# Mutating a minibinder against a phasin domain-containing protein

The target is a phasin domain-containing protein from a Planctomycetaceae bacterium.

Target sequence: MAAGDEDKIDIDRTPLFALVREITATHLFVWTLLPSGGLQSTKIPLGSVGQKVSDAARIMDRNLDQAVVMLNAASVAFDTAVQRWEGQARQSEETLKRSAKPGKLGQIVAKHNQVRPRLAPVKSVFRRAVSTLQNAQIEMRRRDAVVPDRPNDEP

Starting binder sequence: SEDKEELERLLEEFAEAIANGDESAKEVLQRIRDFIHERGYDEELFEILYERFKEILYKYPDKFYLLQ

Predicted structure:
């Protein structure tokens, strides 16, 4: 009986490529708008998130289960980075409300409000990429269940 | 609107550097950053910038290495 190598799952990489592009474009935008240090908020550290996505993509042909774990970990790292930045951004706004002229407050709020809505599309693309790999896991498990000696499992 | 024209020029220069695999892409990106910092309150420029970055990286997905 032959192994199942000729039945390999062809995994659609389009969502992973889209995710890397979205992370990179958002990183460039944040880097361009938000200087580090001073009274403005810190950068969102998207570089490490992007590396985790790249790592998952590198191993997915060899170990799909681990790639899914790594991609989910990258998604959590993204959420953590955004949450940390949002807290820092709010703290900066509060500090300026107490001490800065209304013009400076308005300028930093405007920059923050340009960044905030552009973070949600990254999460949407993450969900699509995770779903794609998880569907590939399901398909791989279905093909592995070709052997007829598994009669006891019910839904 | 002269600011819009200048930003579009810089973004086109960036897009050409990326398309050609030219390592000058980072230098052009720095010039775009400097330009935006001088004019950081213009929401129309921010929208142009964001959409254009997405278009360029979508069109040239194999050129990401030029940015790091």
């Amino acid at each position: 009986m032959a192994a199942g190598d000729e039945d390999k799952i062809d995994i659609d990489r389009t969502p992973l490529f889209a995710l890397v592009r979205e992370i990179t474009a958002t990183h460039l935008f944040v880097w361009t708008l938000l200087p580090s240090g001073g009274l403005q908020s810190t950068k969102i550290p998207l570089g490490s998130v992007g590396q985790k996505v790249s790592d998952a993509a590198r191993i997915m042909d060899r170990n799909l289960d681990q790639a899914v774990v790594m991609l989910n970990a990258a998604s959590v790292a993204f959420d953590t980075a955004v949450q940390r930045w949002e807290g820092q951004a709010r703290q900066s706004e509060e500090t300026l409300k107490r001490s800065a002229k209304p013009g400076k407050l308005g300028q930093i709020v405007a920059k923050h409000n340009q960044v905030r809505p552009r973070l949600a599309p990254v999460k949407s693309v993450f969900r699509r990429a995770v779903s794609t790999l998880q569907n590939a896991q399901i398909e791989m498990r279905r093909r592995d269940a070709v052997v007829p000696d598994r009669p006891n499992d019910e839904p | 609107s002269e600011d819009k024209e200048e930003l579009e020029r810089l973004l086109e220069e960036f897009a050409e550097a990326i398309a050609n695999g030219d390592e000058s892409a980072k230098e052009v990106l720095q010039r775009i950053r400097d330009f935006i910092h001088e004019r950081g309150y213009d929401e129309e420029l921010f929208e142009i910038l964001y959409e254009r970055f997405k278009e360029i990286l979508y069109k040239y997905p194999d050129k990401f290495y030029l940015l790091q």

All structures and binding effects described here are computed rather than measured.

## I32R

What does I32R do in helix 2 of the starting binder, the initial reference for comparison?

Result: Computed binding goes down sharply. Binder I32 only grazes target T32, yet with arginine no reliable complex is predicted. That light contact explains little, though a long, charged side chain may disturb the binder's own packing.

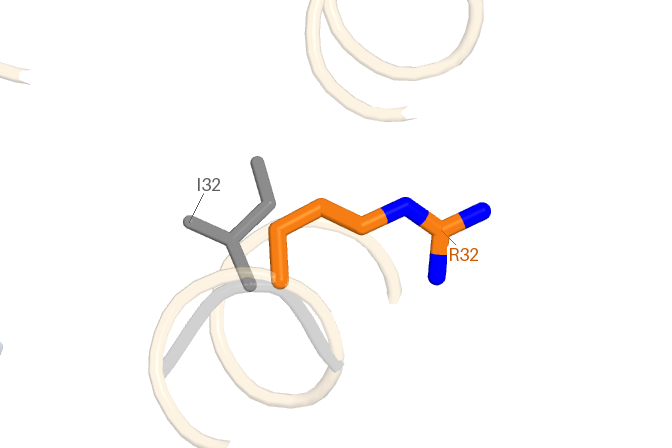
I32R is overlaid on the earlier pose, with the old side chain gray and the new one orange; target residues, blue in other close-ups, are too distant to be drawn. Dashes in these pictures mark polar contacts in a single prediction; the text counts only contacts that most of the models share.

## R33M/L57M

How does the binder fare with R33M/L57M, which places methionine in helices 2 and 3?

Result: The pair is predicted to be very damaging. In the reference, binder R33 hydrogen-bonds to the backbone of target W31 and lies against W31 and T32, while binder L57 touches target T24 and A25. The new design has no dependable placement, and neither mutation can be blamed alone.

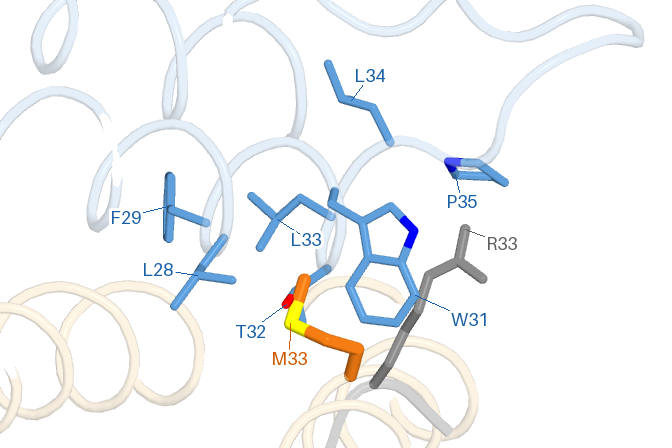
R33M is overlaid on the earlier pose near target W31, T32 and L33.

## Y50L

Can leucine stand in for tyrosine in binder helix 3, as Y50L?

Result: The mutation is predicted to diminish binding. Binder Y50 hydrogen-bonds to target E22 and rests against F29 and R118, whereas leucine meets target T24 and A25. Binder R33 gains a hydrogen bond to target S36, but binder L49 loses target F29. The smaller side chain seems to let the binder settle differently.

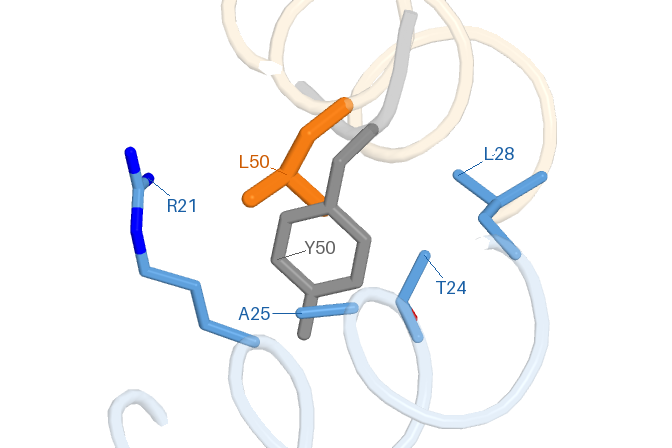
Y50L appears in the new pose with target R21, T24, A25 and L28.

## R33Y

What follows when R33Y puts an aromatic ring in binder helix 2?

Result: The calculation disfavors this design, which cannot be placed on the target with confidence. A rigid ring probably cannot reproduce the way arginine lies along target W31 and T32 while bonding to the backbone.

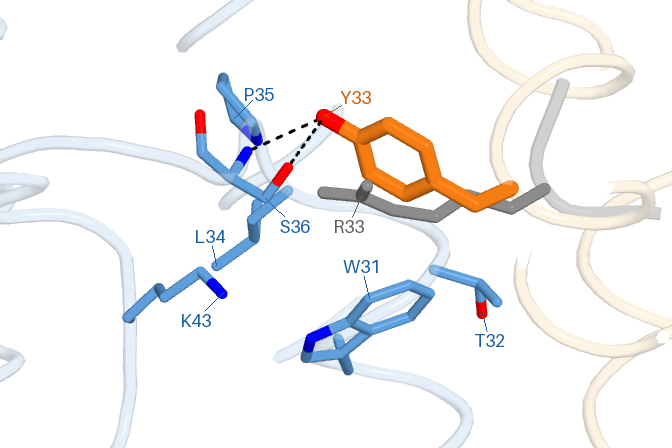
R33Y is shown with target W31, T32, P35 and S36.

## R33N

How does a short polar side chain, R33N, do at the same position?

Result: The modelled interface deteriorates severely, leaving no trustworthy arrangement. Asparagine can donate hydrogen bonds, but it likely lacks the reach to find the backbone of target W31, and it also gives up arginine's charge.

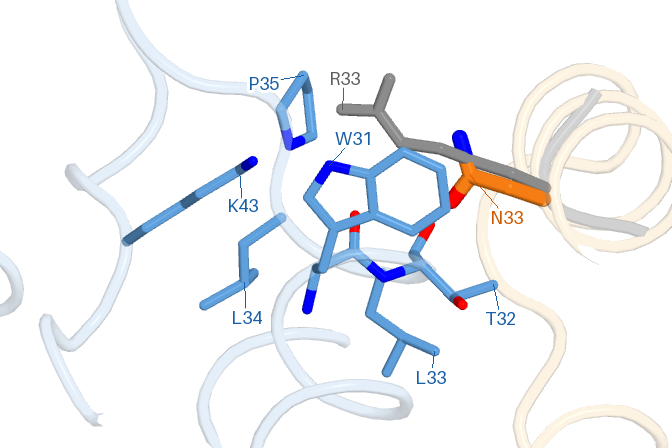
R33N is overlaid on the earlier pose beside target W31, T32 and L34.

## L57F

Is there room in binder helix 3 for L57F?

Result: The mutation is predicted to be tolerated, with binding about level, and the reference keeps leucine. Binder L57 contacts target T24 and A25, while phenylalanine contacts T24 and L28. One nonpolar contact apparently substitutes for another.

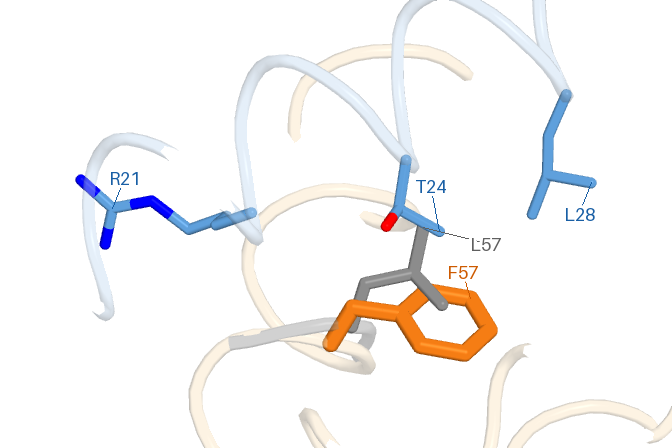
L57F appears in the new pose with target R21, T24 and L28.

## Y50Q

What happens when Y50Q swaps the binder's tyrosine for an amide?

Result: Computed binding goes down. The binder's placement becomes uncertain, so no replacement for tyrosine's contacts with target E22, F29 and R118 can be identified. Since nonpolar leucine and polar glutamine both fall short, the broad aromatic ring is probably what matters.

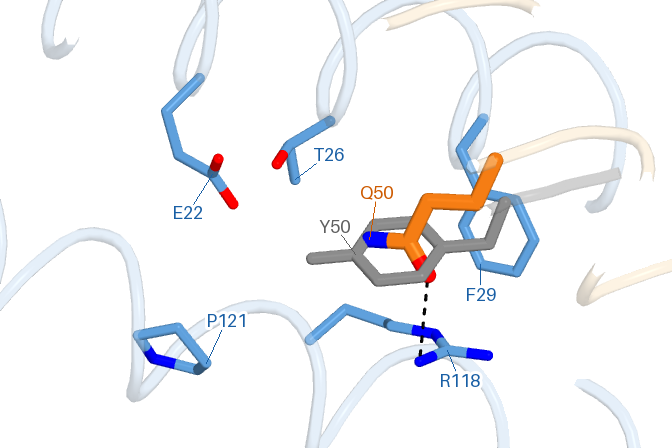
Y50Q is shown among target E22, F29 and R118.

## L29I

Does it matter where a side chain branches, as with L29I in binder helix 2?

Result: The change is predicted to be damaging. Leucine and isoleucine both lean on target W31, so the contacts do not explain the difference.

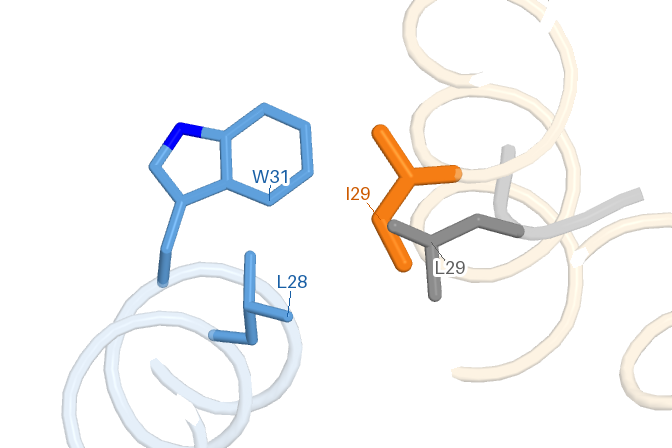
L29I is drawn beside target L28 and W31.

## I36D

How does the interface respond to a negative charge in binder helix 2, from I36D?

Result: The calculation strongly disfavors it. Binder I36 sits against target T32, and the aspartate design yields no convincing complex. Burying a carboxylate without a countercharge is costly, which may be the difficulty here.

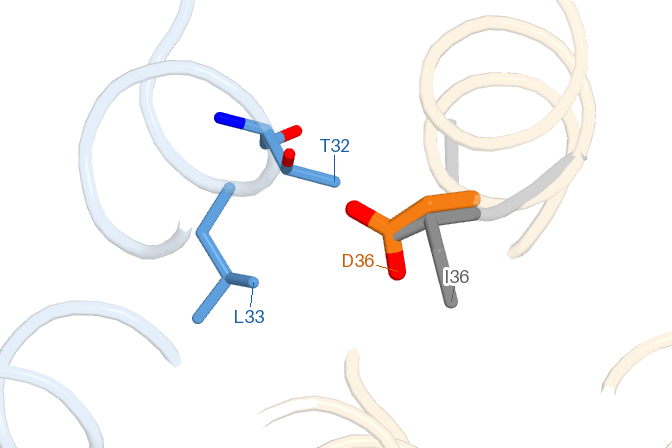
I36D is overlaid on the earlier pose next to target T32 and L33.

## L29E/F46W

What comes of L29E/F46W, adding charge to binder helix 2 and bulk to helix 3?

Result: Together they are predicted to diminish binding greatly. In the reference, binder L29 touches target W31, and binder F46 meets target F29, L33 and Q114. No reliable placement survives. Lost nonpolar contact, crowding by tryptophan or both could be responsible.

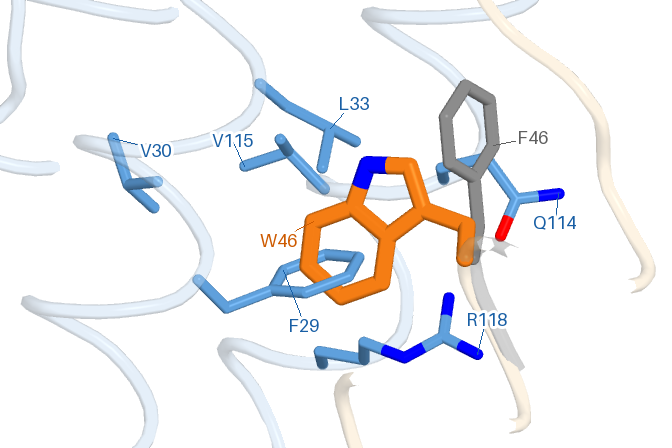
F46W is overlaid on the earlier pose among target F29, L33, Q114 and R118.

## I36Q

Does a neutral polar side chain, I36Q, suit binder position 36?

Result: The modelled interface deteriorates. Isoleucine fits against target T32, whereas glutamine only brushes T32 and L33. Taken with the larger predicted loss for aspartate, this suggests that the position prefers a nonpolar side chain.

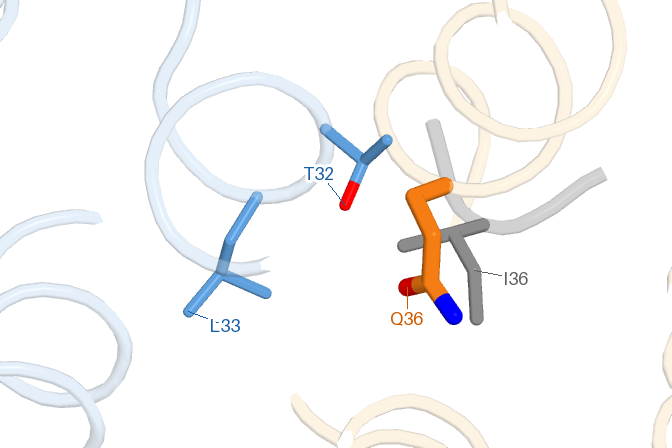
I36Q is shown with target T32 and L33.

## L49F

What is the effect of enlarging a leucine in binder helix 3 through L49F?

Result: Computed binding drops steeply. Binder L49 nestles against target F29 and T32, and with phenylalanine the binding geometry is unresolved. Both side chains are hydrophobic, so size or shape is the likelier problem.

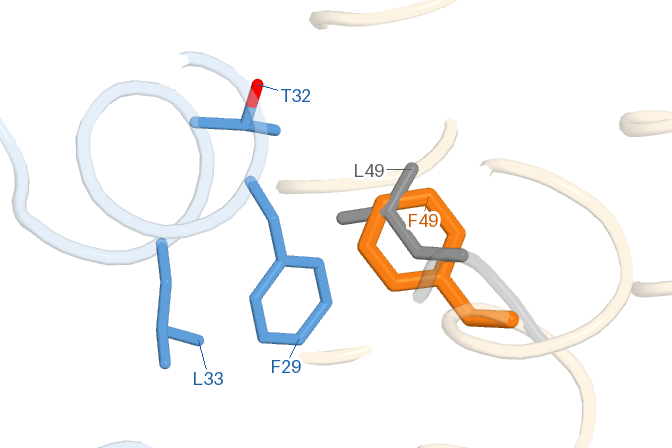
L49F is drawn with target F29, T32 and L33.

## H37F

Can one ring replace another in binder helix 2, with H37F?

Result: The exchange is predicted to be highly damaging, and no credible complex emerges. Binder H37 hydrogen-bonds to the backbone of target T32 and touches P35. Phenylalanine cannot make that bond and may leave the backbone group without a partner.

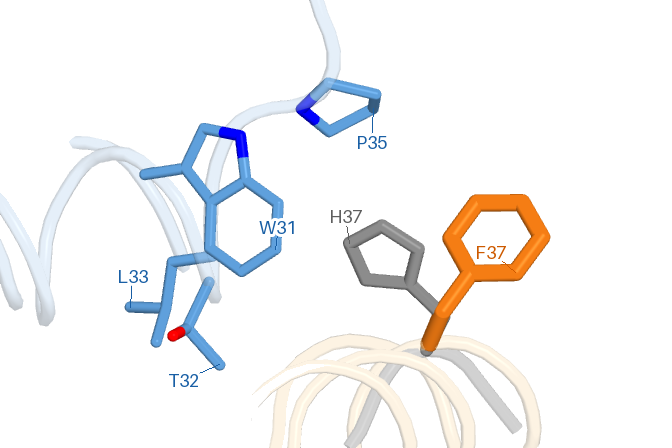
H37F is overlaid on the earlier pose near target T32, L33 and P35.

## F53Y

What does the extra hydroxyl of F53Y do in binder helix 3?

Result: It is predicted to boost binding, and this design becomes the reference. Tyrosine keeps phenylalanine's contacts with target A25, L28 and F29 and adds a hydrogen bond to target T32. The gain plausibly comes from reaching a polar partner at the edge of a nonpolar patch without sacrificing packing.

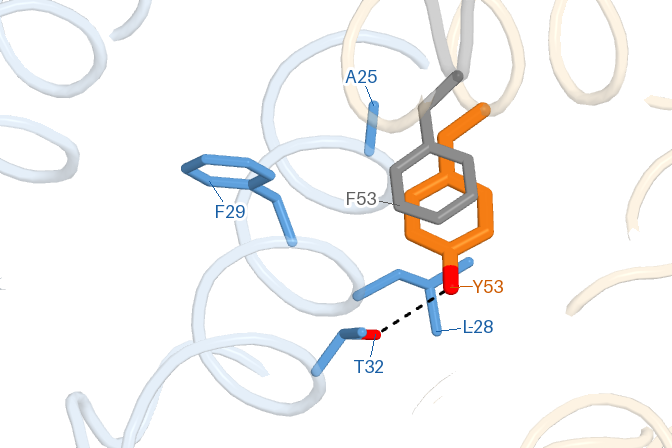
F53Y is shown among target A25, L28, F29 and T32.

## L49R/F64K

With F53Y in place, how do the positive charges of L49R/F64K fare?

Result: The modelled interface deteriorates drastically, and the reference is unchanged. Before mutation, binder L49 lies against target F29 and T32, while binder loop residue F64 only skims target T24. Afterwards the binder has no clear placement. Charge at the more closely packed position 49 is a plausible cause, but the two effects cannot be separated.

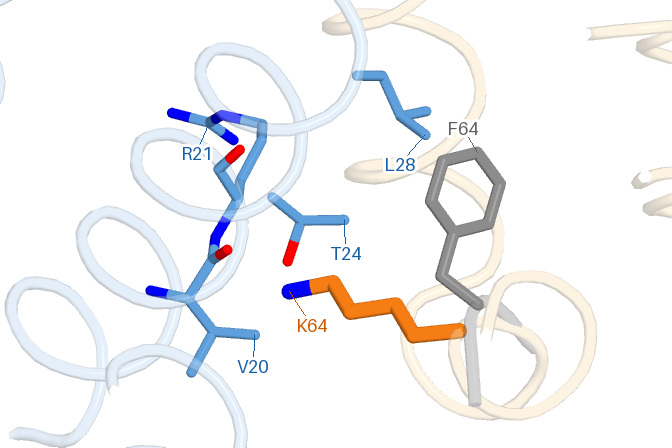
F64K is overlaid on the earlier pose beside target V20, R21, T24 and L28.

## H37Q/Y58Q

What happens when H37Q/Y58Q brings glutamine into helices 2 and 3 of the F53Y reference?

Result: Computed binding goes up, and both mutations join the reference. Binder Q37 keeps histidine's bond to the backbone of target T32 and its contact with P35, and adds a bond to the backbone of target L33. Binder Q58 touches target R21, as tyrosine does. A flexible amide may suit this stretch of target backbone, although neither mutation is tested alone.

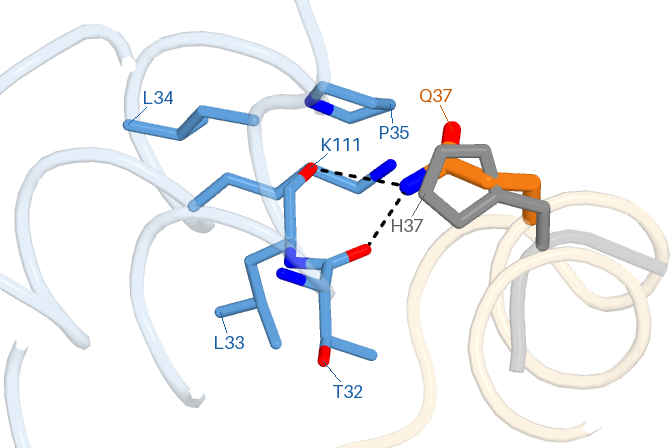
H37Q is drawn with target T32, L33, L34 and P35.

## F46I

How does F46I, a smaller hydrophobe in binder helix 3, affect the H37Q/F53Y/Y58Q reference?

Result: The mutation is predicted to be advantageous and is kept. Isoleucine retains contact with target F29, L33 and Q114 but gives up K111. Binder Y41 now reaches target K111, and binder L29 reaches target L28. Meanwhile, binder Y50 loses its hydrogen bond to target E22, and binder Y53 and K54 leave target A25. The smaller side chain may let the binder reseat in a way that outweighs those losses.

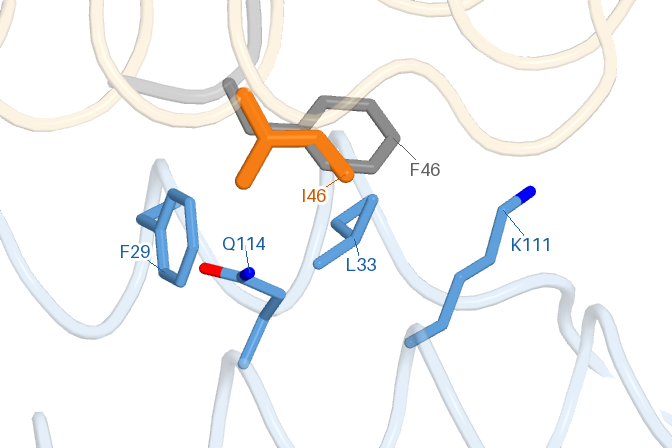
F46I is shown with target F29, L33, K111 and Q114.

## H37Q/F46I/F53Y/Y58Q

The best design overall carries H37Q/F46I/F53Y/Y58Q. The calculation strongly favors it over the starting binder, and its interface is predicted with confidence.

Final binder sequence: SEDKEELERLLEEFAEAIANGDESAKEVLQRIRDFIQERGYDEELIEILYERYKEILQKYPDKFYLLQ

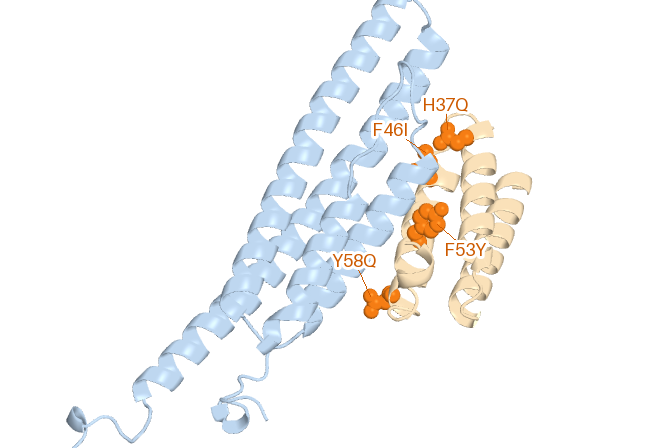
The whole final complex shows the target in pale blue and the binder in pale orange, with the H37Q/F46I/F53Y/Y58Q side chains as orange spheres.

## What does this target want from a binder?

The predictions favor well-fitted nonpolar side chains over target L28, F29, W31, T32 and L33. On the binder, that means leucine at 29 and 49, isoleucine at 36 and 46, and tyrosine at 50 and 53, the latter also hydrogen-bonding to target T32. Binder position 57 accepts leucine or phenylalanine.

They also favor flexible hydrogen-bond donors, binder R33 and Q37, facing the target backbone from W31 to L34. In the final model, binder E47 and K54 form salt bridges with target R118 and E22, and binder Y41 and Q58 hydrogen-bond to target Q114 and R21, respectively, though none of these four positions is tested alone.

The computed outcomes argue against replacing binder R33 or Y50, and against arginine at binder position 32, isoleucine at 29, polar side chains at 36, and phenylalanine at 37 or 49. Charges at binder positions 29, 49 and 64 and tryptophan at 46 are suspect too, but only on the evidence of paired mutations.